The target is the bacterial addiction module toxin RelE.

Target sequence: MAFILILKPGAKKELDKLEYTDRIKAQIVLEIILEDPFSGKKLTGELPNQYSMRTWPFRIVYEIRKQQLIILILRIRHRKDAYR

Starting nanobody, numbered sequentially along the chain: QVQLVESGGGSVQAGGSLRLSCAASGRSISDYQMAWFRQAPGKERENVAVIGANGDTAYYAESVKGRFTISRDNAKNTVYLQMNSLKPEDTAVYYCAAQYDGKGEKSPDRLKLYWGQGTQVTVSS

This is the structural model for those sequences.
Amino acid sequence: MAFILILKPGAKKELDKLEYTDRIKAQIVLEIILEDPFSGKKLTGELPNQYSMRTWPFRIVYEIRKQQLIILILRIRHRKDAYR
Amino acid sequence: QVQLVESGGGSVQAGGSLRLSCAASGRSISDYQMAWFRQAPGKERENVAVIGANGDTAYYAESVKGRFTISRDNAKNTVYLQMNSLKPEDTAVYYCAAQYDGKGEKSPDRLKLYWGQGTQVTVSS
Repeated sequence: MAFILILKPGAKKELDKLEYTDRIKAQIVLEIILEDPFSGKKLTGELPNQYSMRTWPFRIVYEIRKQQLIILILRIRHRKDAYR
Repeated sequence: QVQLVESGGGSVQAGGSLRLSCAASGRSISDYQMAWFRQAPGKERENVAVIGANGDTAYYAESVKGRFTISRDNAKNTVYLQMNSLKPEDTAVYYCAAQYDGKGEKSPDRLKLYWGQGTQVTVSS
């Protein structure tokens, strides 16, 4: 695997605001994304490279920039705050 | 903690070559995937090459394929970027980066991205 995972500033703020137990769960999902980034649900929308990974209680939205070898974490939404 | 120090930057004419080095300390890089990023004035920092923790697999951005080679020497705790056929658009500050990839021995700093201070590369036409 050859991607570097980067959190956008907004996603980092979302992660840092989580209580300890939830933050650990979110970090585990981020590791799963790093290990197998194409296993997430591909999203329909403006950008064809966006994916979602769901693990209770989180939904993480990320972009795979394959040509630049980057996984960019766009949003980390707790299910209480998710619009889907 | 991983500390990274880049060296080997400088000025070169278009078509020339440079070799960048990234010396790591604090921890062995053998458990880390390593990358080179670059940032030109007024542009976003972009990844140009990645080499996996398991050693032999290197990946490149399309803009540098065939011209740049990333390598690592775990015994020296060092990562290199050989840059050939340099172009003016390669002018940037080059940064070494390290990320623990979640394999092997667990790290308390999961997915933390460590950066060097950068080294300037200037390619004149």

All structures and effects on binding described here were computed with a model, and none was measured.

The first variant changed Gln99 to Leu in the nanobody's CDR3, and predicted affinity fell sharply. Gln99 had rested against the target's Ile4 and Leu5, both in a strand, and formed a hydrogen bond with the Leu5 backbone. With leucine, the model could not place the binder reliably. Leucine suits hydrophobic neighbours but has no polar group to offer a backbone, which may have been the cost.

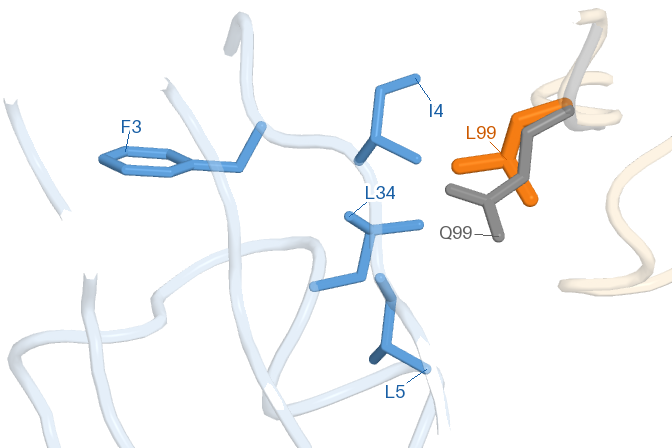
Gln99 to Leu, overlaid on the earlier pose near target Phe3, Ile4, Leu5 and Leu34, with the old side chain gray, the new one orange and target residues blue. Here and below, any dashes link polar atoms that lie close in one sampled model; a bond that most other predictions lack is treated as absent in the text.

Asp101 to Val, also in CDR3, scored above the starting design. Both residues only grazed Leu34 on a target helix, so the contacts did not explain the gain. Removing a negative charge near a hydrophobic side chain, and near the target's acidic Glu31 and Glu35, may have helped. This variant became the best design so far, and Val101 was carried forward.

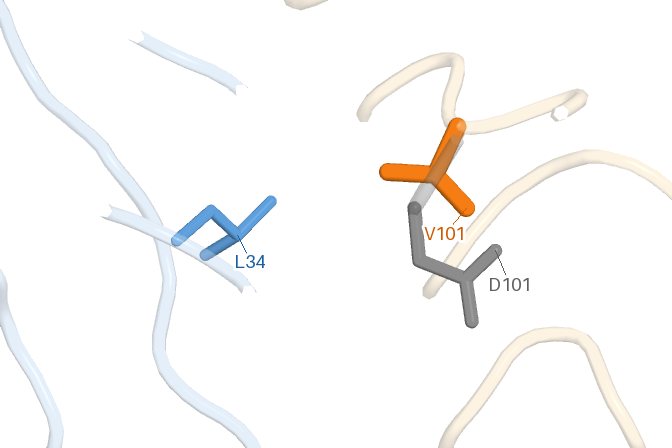
Asp101 to Val beside target Leu34.

Changing CDR3 Leu111 to Arg made the nanobody much less likely to bind, by the model. The leucine had lain against the target's helical Leu30 and Glu31, whereas the arginine variant had no dependable docked position. Although the nearby glutamate might have seemed a good partner, the site probably needed a compact nonpolar group and could not accommodate a long, charged one.

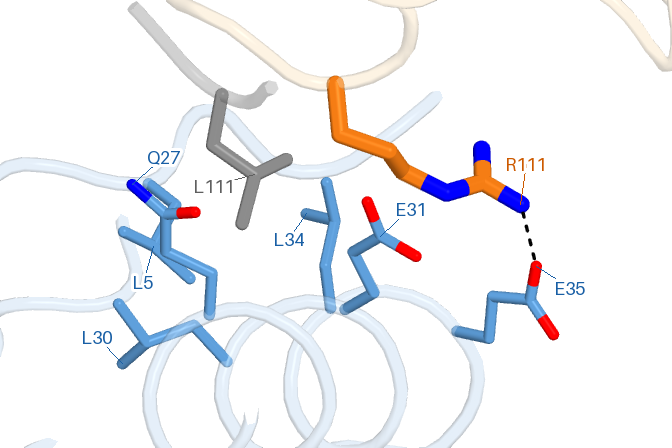
Leu111 to Arg among target Leu5, Gln27, Leu30, Glu31, Leu34 and Glu35.

The substitution of binder Gln99 to Val scored far below the best design so far. Glutamine had touched the target's Leu5 and hydrogen-bonded to its backbone, and without it no trustworthy complex emerged. Valine is shorter than leucine and equally nonpolar, so a smaller hydrophobic group did nothing to solve the problem at this position.

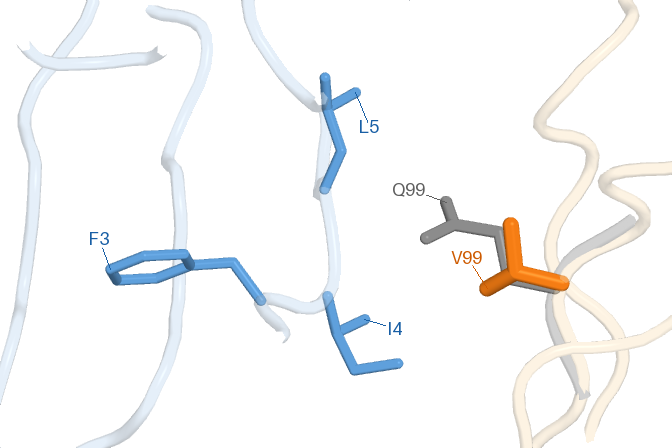
Gln99 to Val, overlaid on the earlier pose near target Phe3, Ile4 and Leu5.

In CDR2, Tyr59 to Leu was expected to reduce affinity. The tyrosine had spanned the target's N-terminal Met1 and Ala2 and the strand residue Leu69. Leucine kept Ala2 and Leu69 but lost Met1, while binder Gln99 picked up contact with target Ile4. The broad aromatic ring seemed to cover this patch better than a smaller aliphatic group.

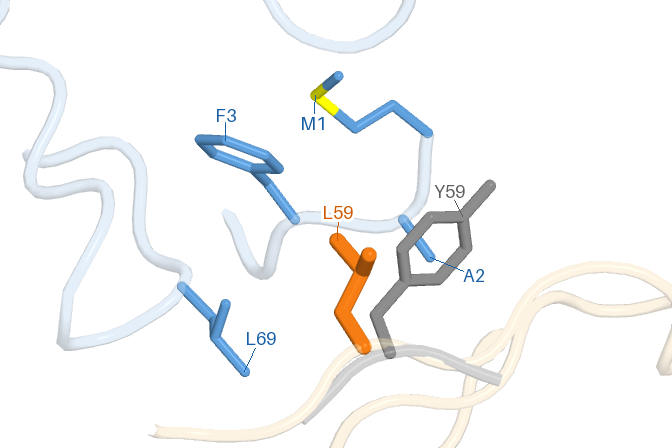
Tyr59 to Leu with target Met1, Ala2, Phe3 and Leu69.

With binder Gln99 changed to Ile, predicted affinity dropped steeply. The model again found no convincing arrangement to replace the one in which glutamine engaged the target's Leu5 and its backbone. Leucine, valine and isoleucine differ in size or branching yet fared alike, which pointed to their shared lack of a hydrogen-bonding side chain as the likely cause.

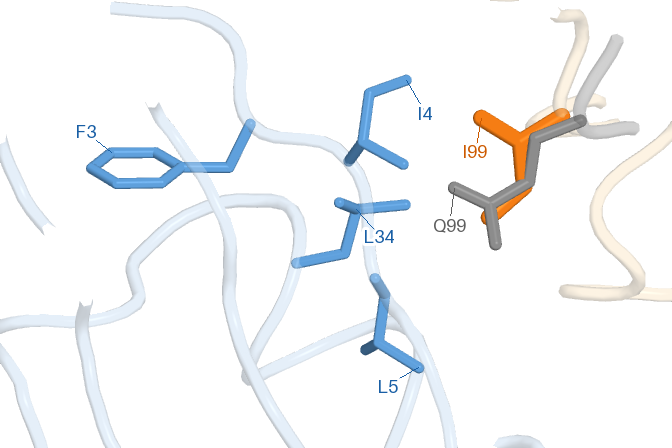
Gln99 to Ile, overlaid on the earlier pose near target Phe3, Ile4, Leu5 and Leu34.

Binder Tyr59 to Ile scored below the best design so far. Isoleucine held on to the target's Leu69 but reached neither Met1 nor Ala2. Elsewhere, binder Thr57 moved against target Ala2 and binder Gln99 against target Ile4, while framework Asn47 lost its hydrogen bond to the backbone of target Gln68. These adjustments apparently could not make up for the missing ring.

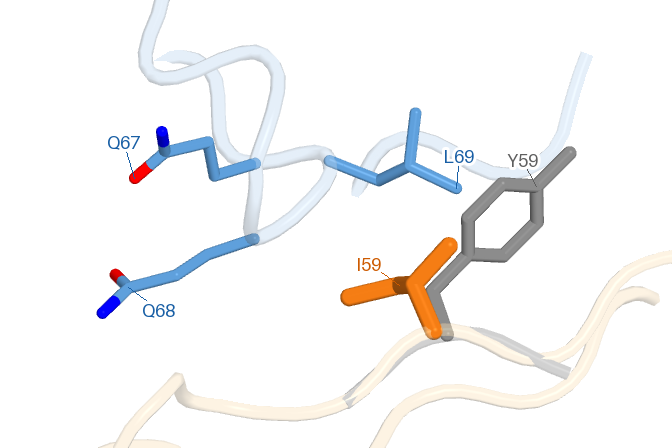
Tyr59 to Ile near target Gln67, Gln68 and Leu69, with the old binder overlaid on the new pose.

Replacing Gln33 with Phe in CDR1 was expected to reduce affinity greatly. Gln33 had formed a hydrogen bond with the backbone of the target's Phe3 and leaned on Ile4. The phenylalanine variant left the model unsure where the binder sat. A rigid ring with no hydrogen-bonding group was probably a poor match for this exposed stretch of target backbone.

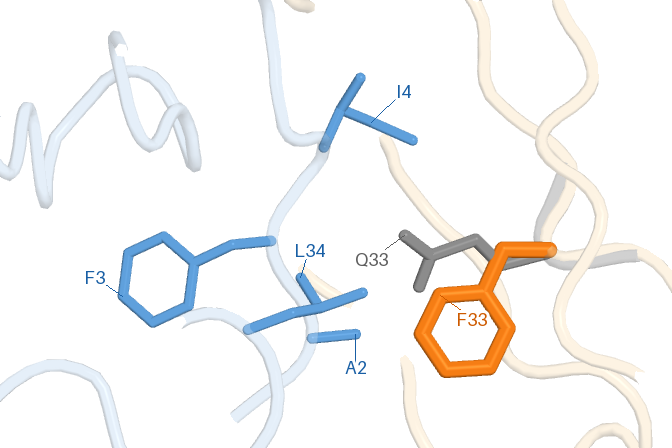
Gln33 to Phe, overlaid on the earlier pose near target Ala2, Phe3, Ile4 and Leu34.

Ala35 to Val, also in CDR1, lowered predicted affinity by a wide margin. The alanine's methyl group had sat against the target's Ile4, and the valine variant could not be docked with confidence. Binder Phe37, Val50 and Leu113 also surrounded that isoleucine, so there was probably no room for even a modestly larger, branched side chain.

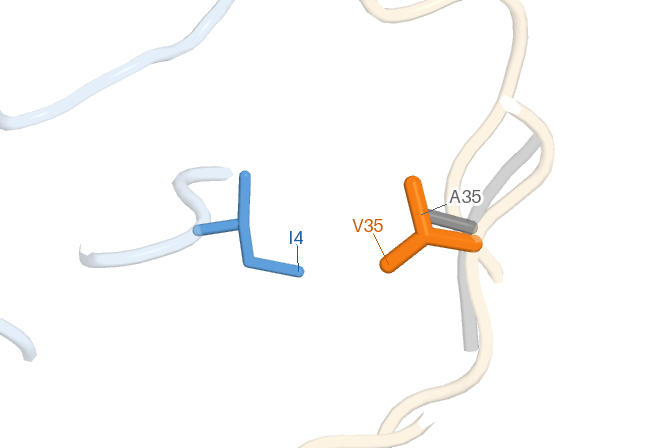
Ala35 to Val next to target Ile4.

Shortening CDR2 Val50 to Ala made the nanobody less likely to bind, by the model. Valine had contacted the target's Ala2, Ile4 and Leu69, but alanine reached only Ala2. The substitution presumably left a gap in the hydrophobic packing between the target's Ile4 and Leu69.

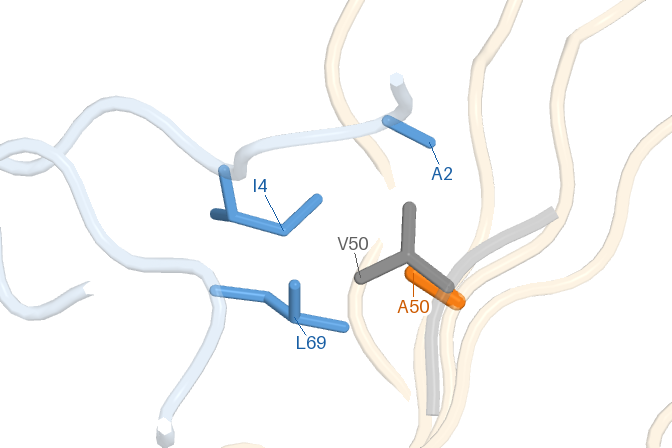
Val50 to Ala with target Ala2, Ile4 and Leu69.

When binder Gln33 was changed to Arg, predicted affinity rose substantially. Arginine kept the hydrogen bond to the target's Phe3 backbone, exchanged contact with Ile4 for Ala2 and Leu34, and formed a salt bridge with the helical Glu35. Binder Gln99 also gained contact with target Ile4, and binder Pro108 with target Arg23. Unlike phenylalanine, arginine could donate hydrogen bonds, and its length and positive charge plausibly let it link the target's N-terminal segment to the acidic end of the helix. This variant, carrying Arg33 and Val101, became the best design so far.

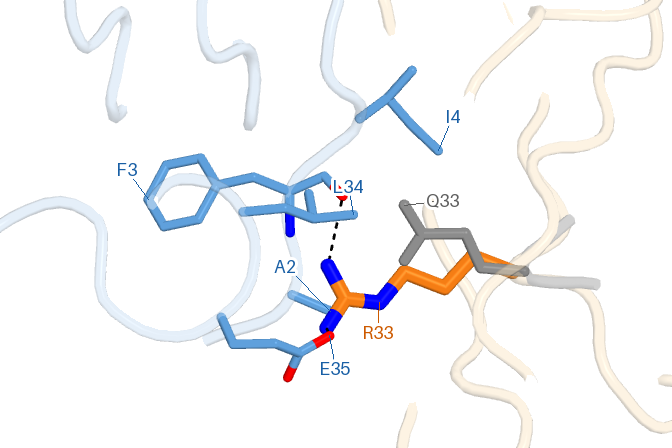
Gln33 to Arg among target Ala2, Phe3, Ile4, Leu34 and Glu35.

The CDR3 substitution Arg110 to Tyr scored far below that design. Arginine had lain along the target's Gln27 and Glu31 and made a salt bridge with Glu31, whereas tyrosine merely touched the glutamate. Binder Glu44 also lost its salt bridge with target Arg65, and binder Pro108 left target Tyr20 and Arg23. A new hydrogen bond from binder Tyr59 to the target's Met1 backbone did not compensate. The charge pair with Glu31 probably helped hold CDR3 against the helix.

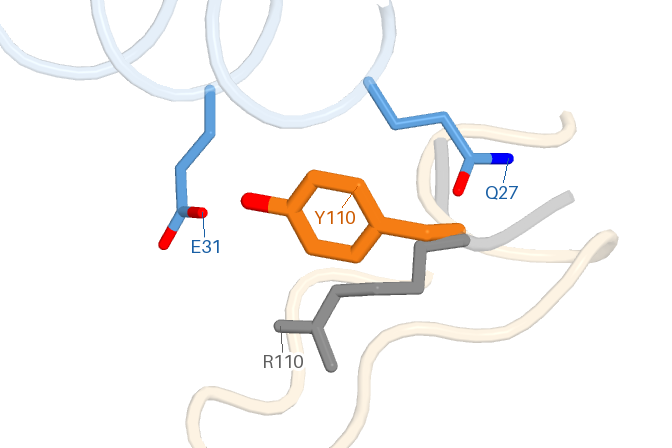
Arg110 to Tyr beside target Gln27 and Glu31.

Binder Leu111 to Phe brought a large fall in predicted affinity. The ring retained leucine's contacts with the target's Leu5, Gln27, Leu30 and Glu31 and added Leu34. Binder Lys103 gained a salt bridge with target Glu35, and binder Tyr59 a hydrogen bond to the target's Met1 backbone. However, the bridge from binder Glu44 to target Arg65 disappeared, as did the contacts of binder Pro108 with target Tyr20 and Arg23. The larger side chain may have shifted the binder, gaining locally at the expense of the wider fit. Together with the arginine result, this suggested a size limit at position 111.

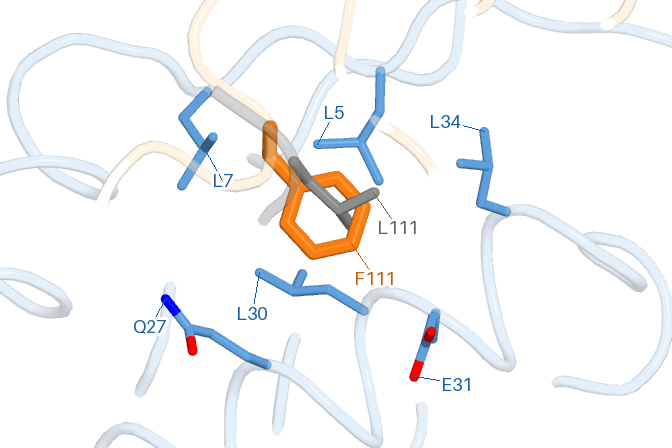
Leu111 to Phe among target Leu5, Leu7, Gln27, Leu30, Glu31 and Leu34.

Changing Gly104 to Ile in CDR3 was expected to reduce affinity. Neither residue made a lasting contact with the target, but binder Pro108 came away from the target's helical Tyr20, Arg23 and Ile24. Glycine permits backbone angles that isoleucine disfavors, so the effect probably came indirectly, through the shape of the loop.

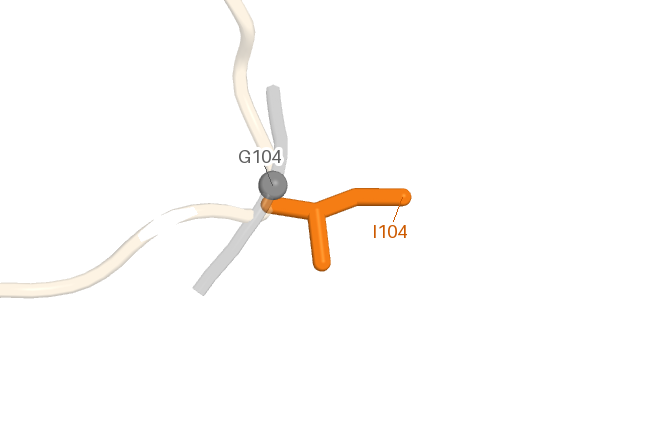
Gly104 to Ile, with no target residue close enough to be drawn.

Binder Tyr59 to Leu, now in the presence of Arg33, scored below the best design so far. Leucine kept the target's Ala2 and Leu69 and traded Met1 for Phe3, while binder Arg33 gained a hydrogen bond to the target's Met1 backbone. In the framework, Glu44 lost its salt bridge with target Arg65, and Asn47 lost contact with target Ile70. The preference for tyrosine over leucine thus held in both backgrounds.

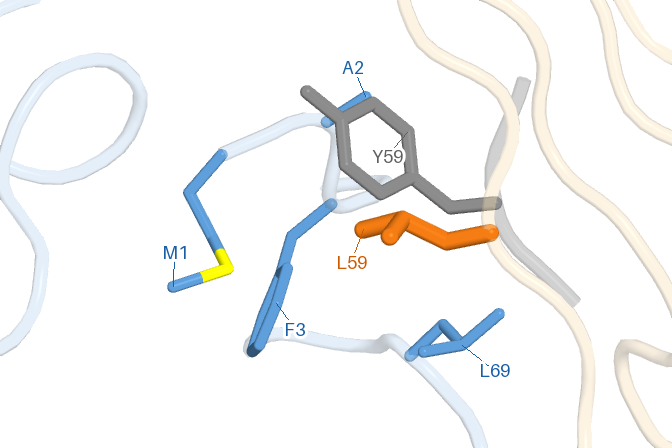
Tyr59 to Leu with target Met1, Ala2, Phe3 and Leu69.

With Tyr59 changed to Pro, the nanobody was far less likely to bind, by the model. No reliable complex was obtained, in contrast to the leucine and isoleucine variants. Besides removing the ring that had covered the target's Met1, Ala2 and Leu69, proline restricts the backbone and lacks an amide hydrogen, so it may have distorted this part of CDR2.

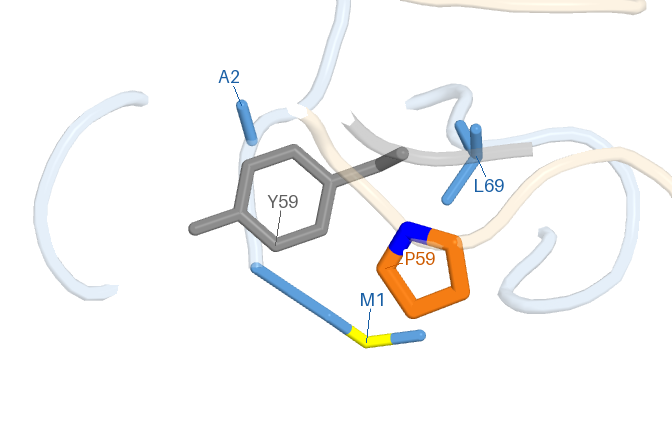
Tyr59 to Pro, overlaid on the earlier pose near target Met1, Ala2 and Leu69.

Enlarging binder Val50 to Tyr cut predicted affinity severely. Valine had fitted against the target's Ile4 and Leu69, and the tyrosine variant yielded no credible binding position. Alanine had seemed too small here and tyrosine was probably too bulky, which suggested a narrow space suited to a medium-sized hydrophobic group.

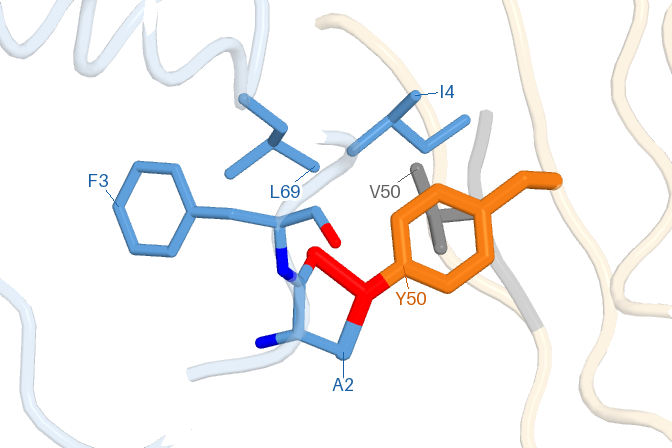
Val50 to Tyr near target Ala2, Phe3, Ile4 and Leu69.

The best design overall combined Asp101 to Val with Gln33 to Arg. It scored far above the starting nanobody, although the model was only moderately confident in its interface.

Final sequence: QVQLVESGGGSVQAGGSLRLSCAASGRSISDYRMAWFRQAPGKERENVAVIGANGDTAYYAESVKGRFTISRDNAKNTVYLQMNSLKPEDTAVYYCAAQYVGKGEKSPDRLKLYWGQGTQVTVSS

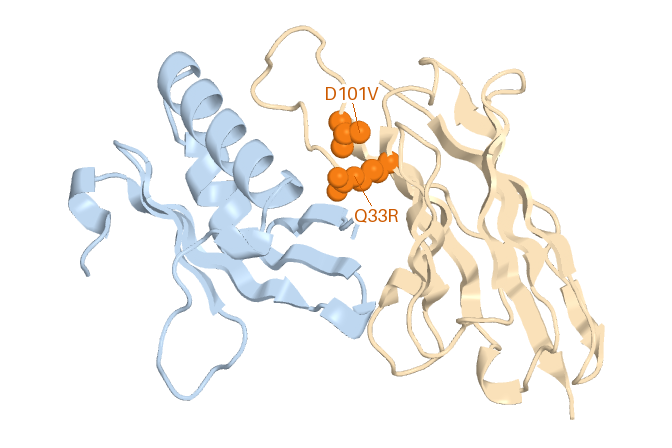
The whole final complex, with the target pale blue, the binder pale orange and the side chains that differ from the start shown as orange spheres.

The predictions favored a closely fitted hydrophobic surface around the target's Ile4, Ile6 and Leu69. On the binder, this meant a small Ala35, a medium-sized Val50 and an aromatic Tyr59, supported by Phe37 and Leu113, which were never varied. Leu111 provided a similarly snug fit against the target's Leu5 and Leu30. Around this core, the model preferred hydrogen-bonding side chains facing the target's backbone, with binder Gln99 at Leu5 and binder Arg33 at Phe3. It also favored positive charge opposite the acidic helix, pairing binder Arg33 with target Glu35 and binder Arg110 with target Glu31, and it preferred valine to aspartate at binder position 101.

The predictions argued against nonpolar substitutions at binder positions 33 and 99, added bulk at 35, 50 and 111, shrinking Val50, and giving up Tyr59 or the charge of Arg110. They also favored keeping Gly104, since the binder's Pro108 contacts with the target helix, like its Glu44 salt bridge with target Arg65, were lost in several variants with lower predicted affinity.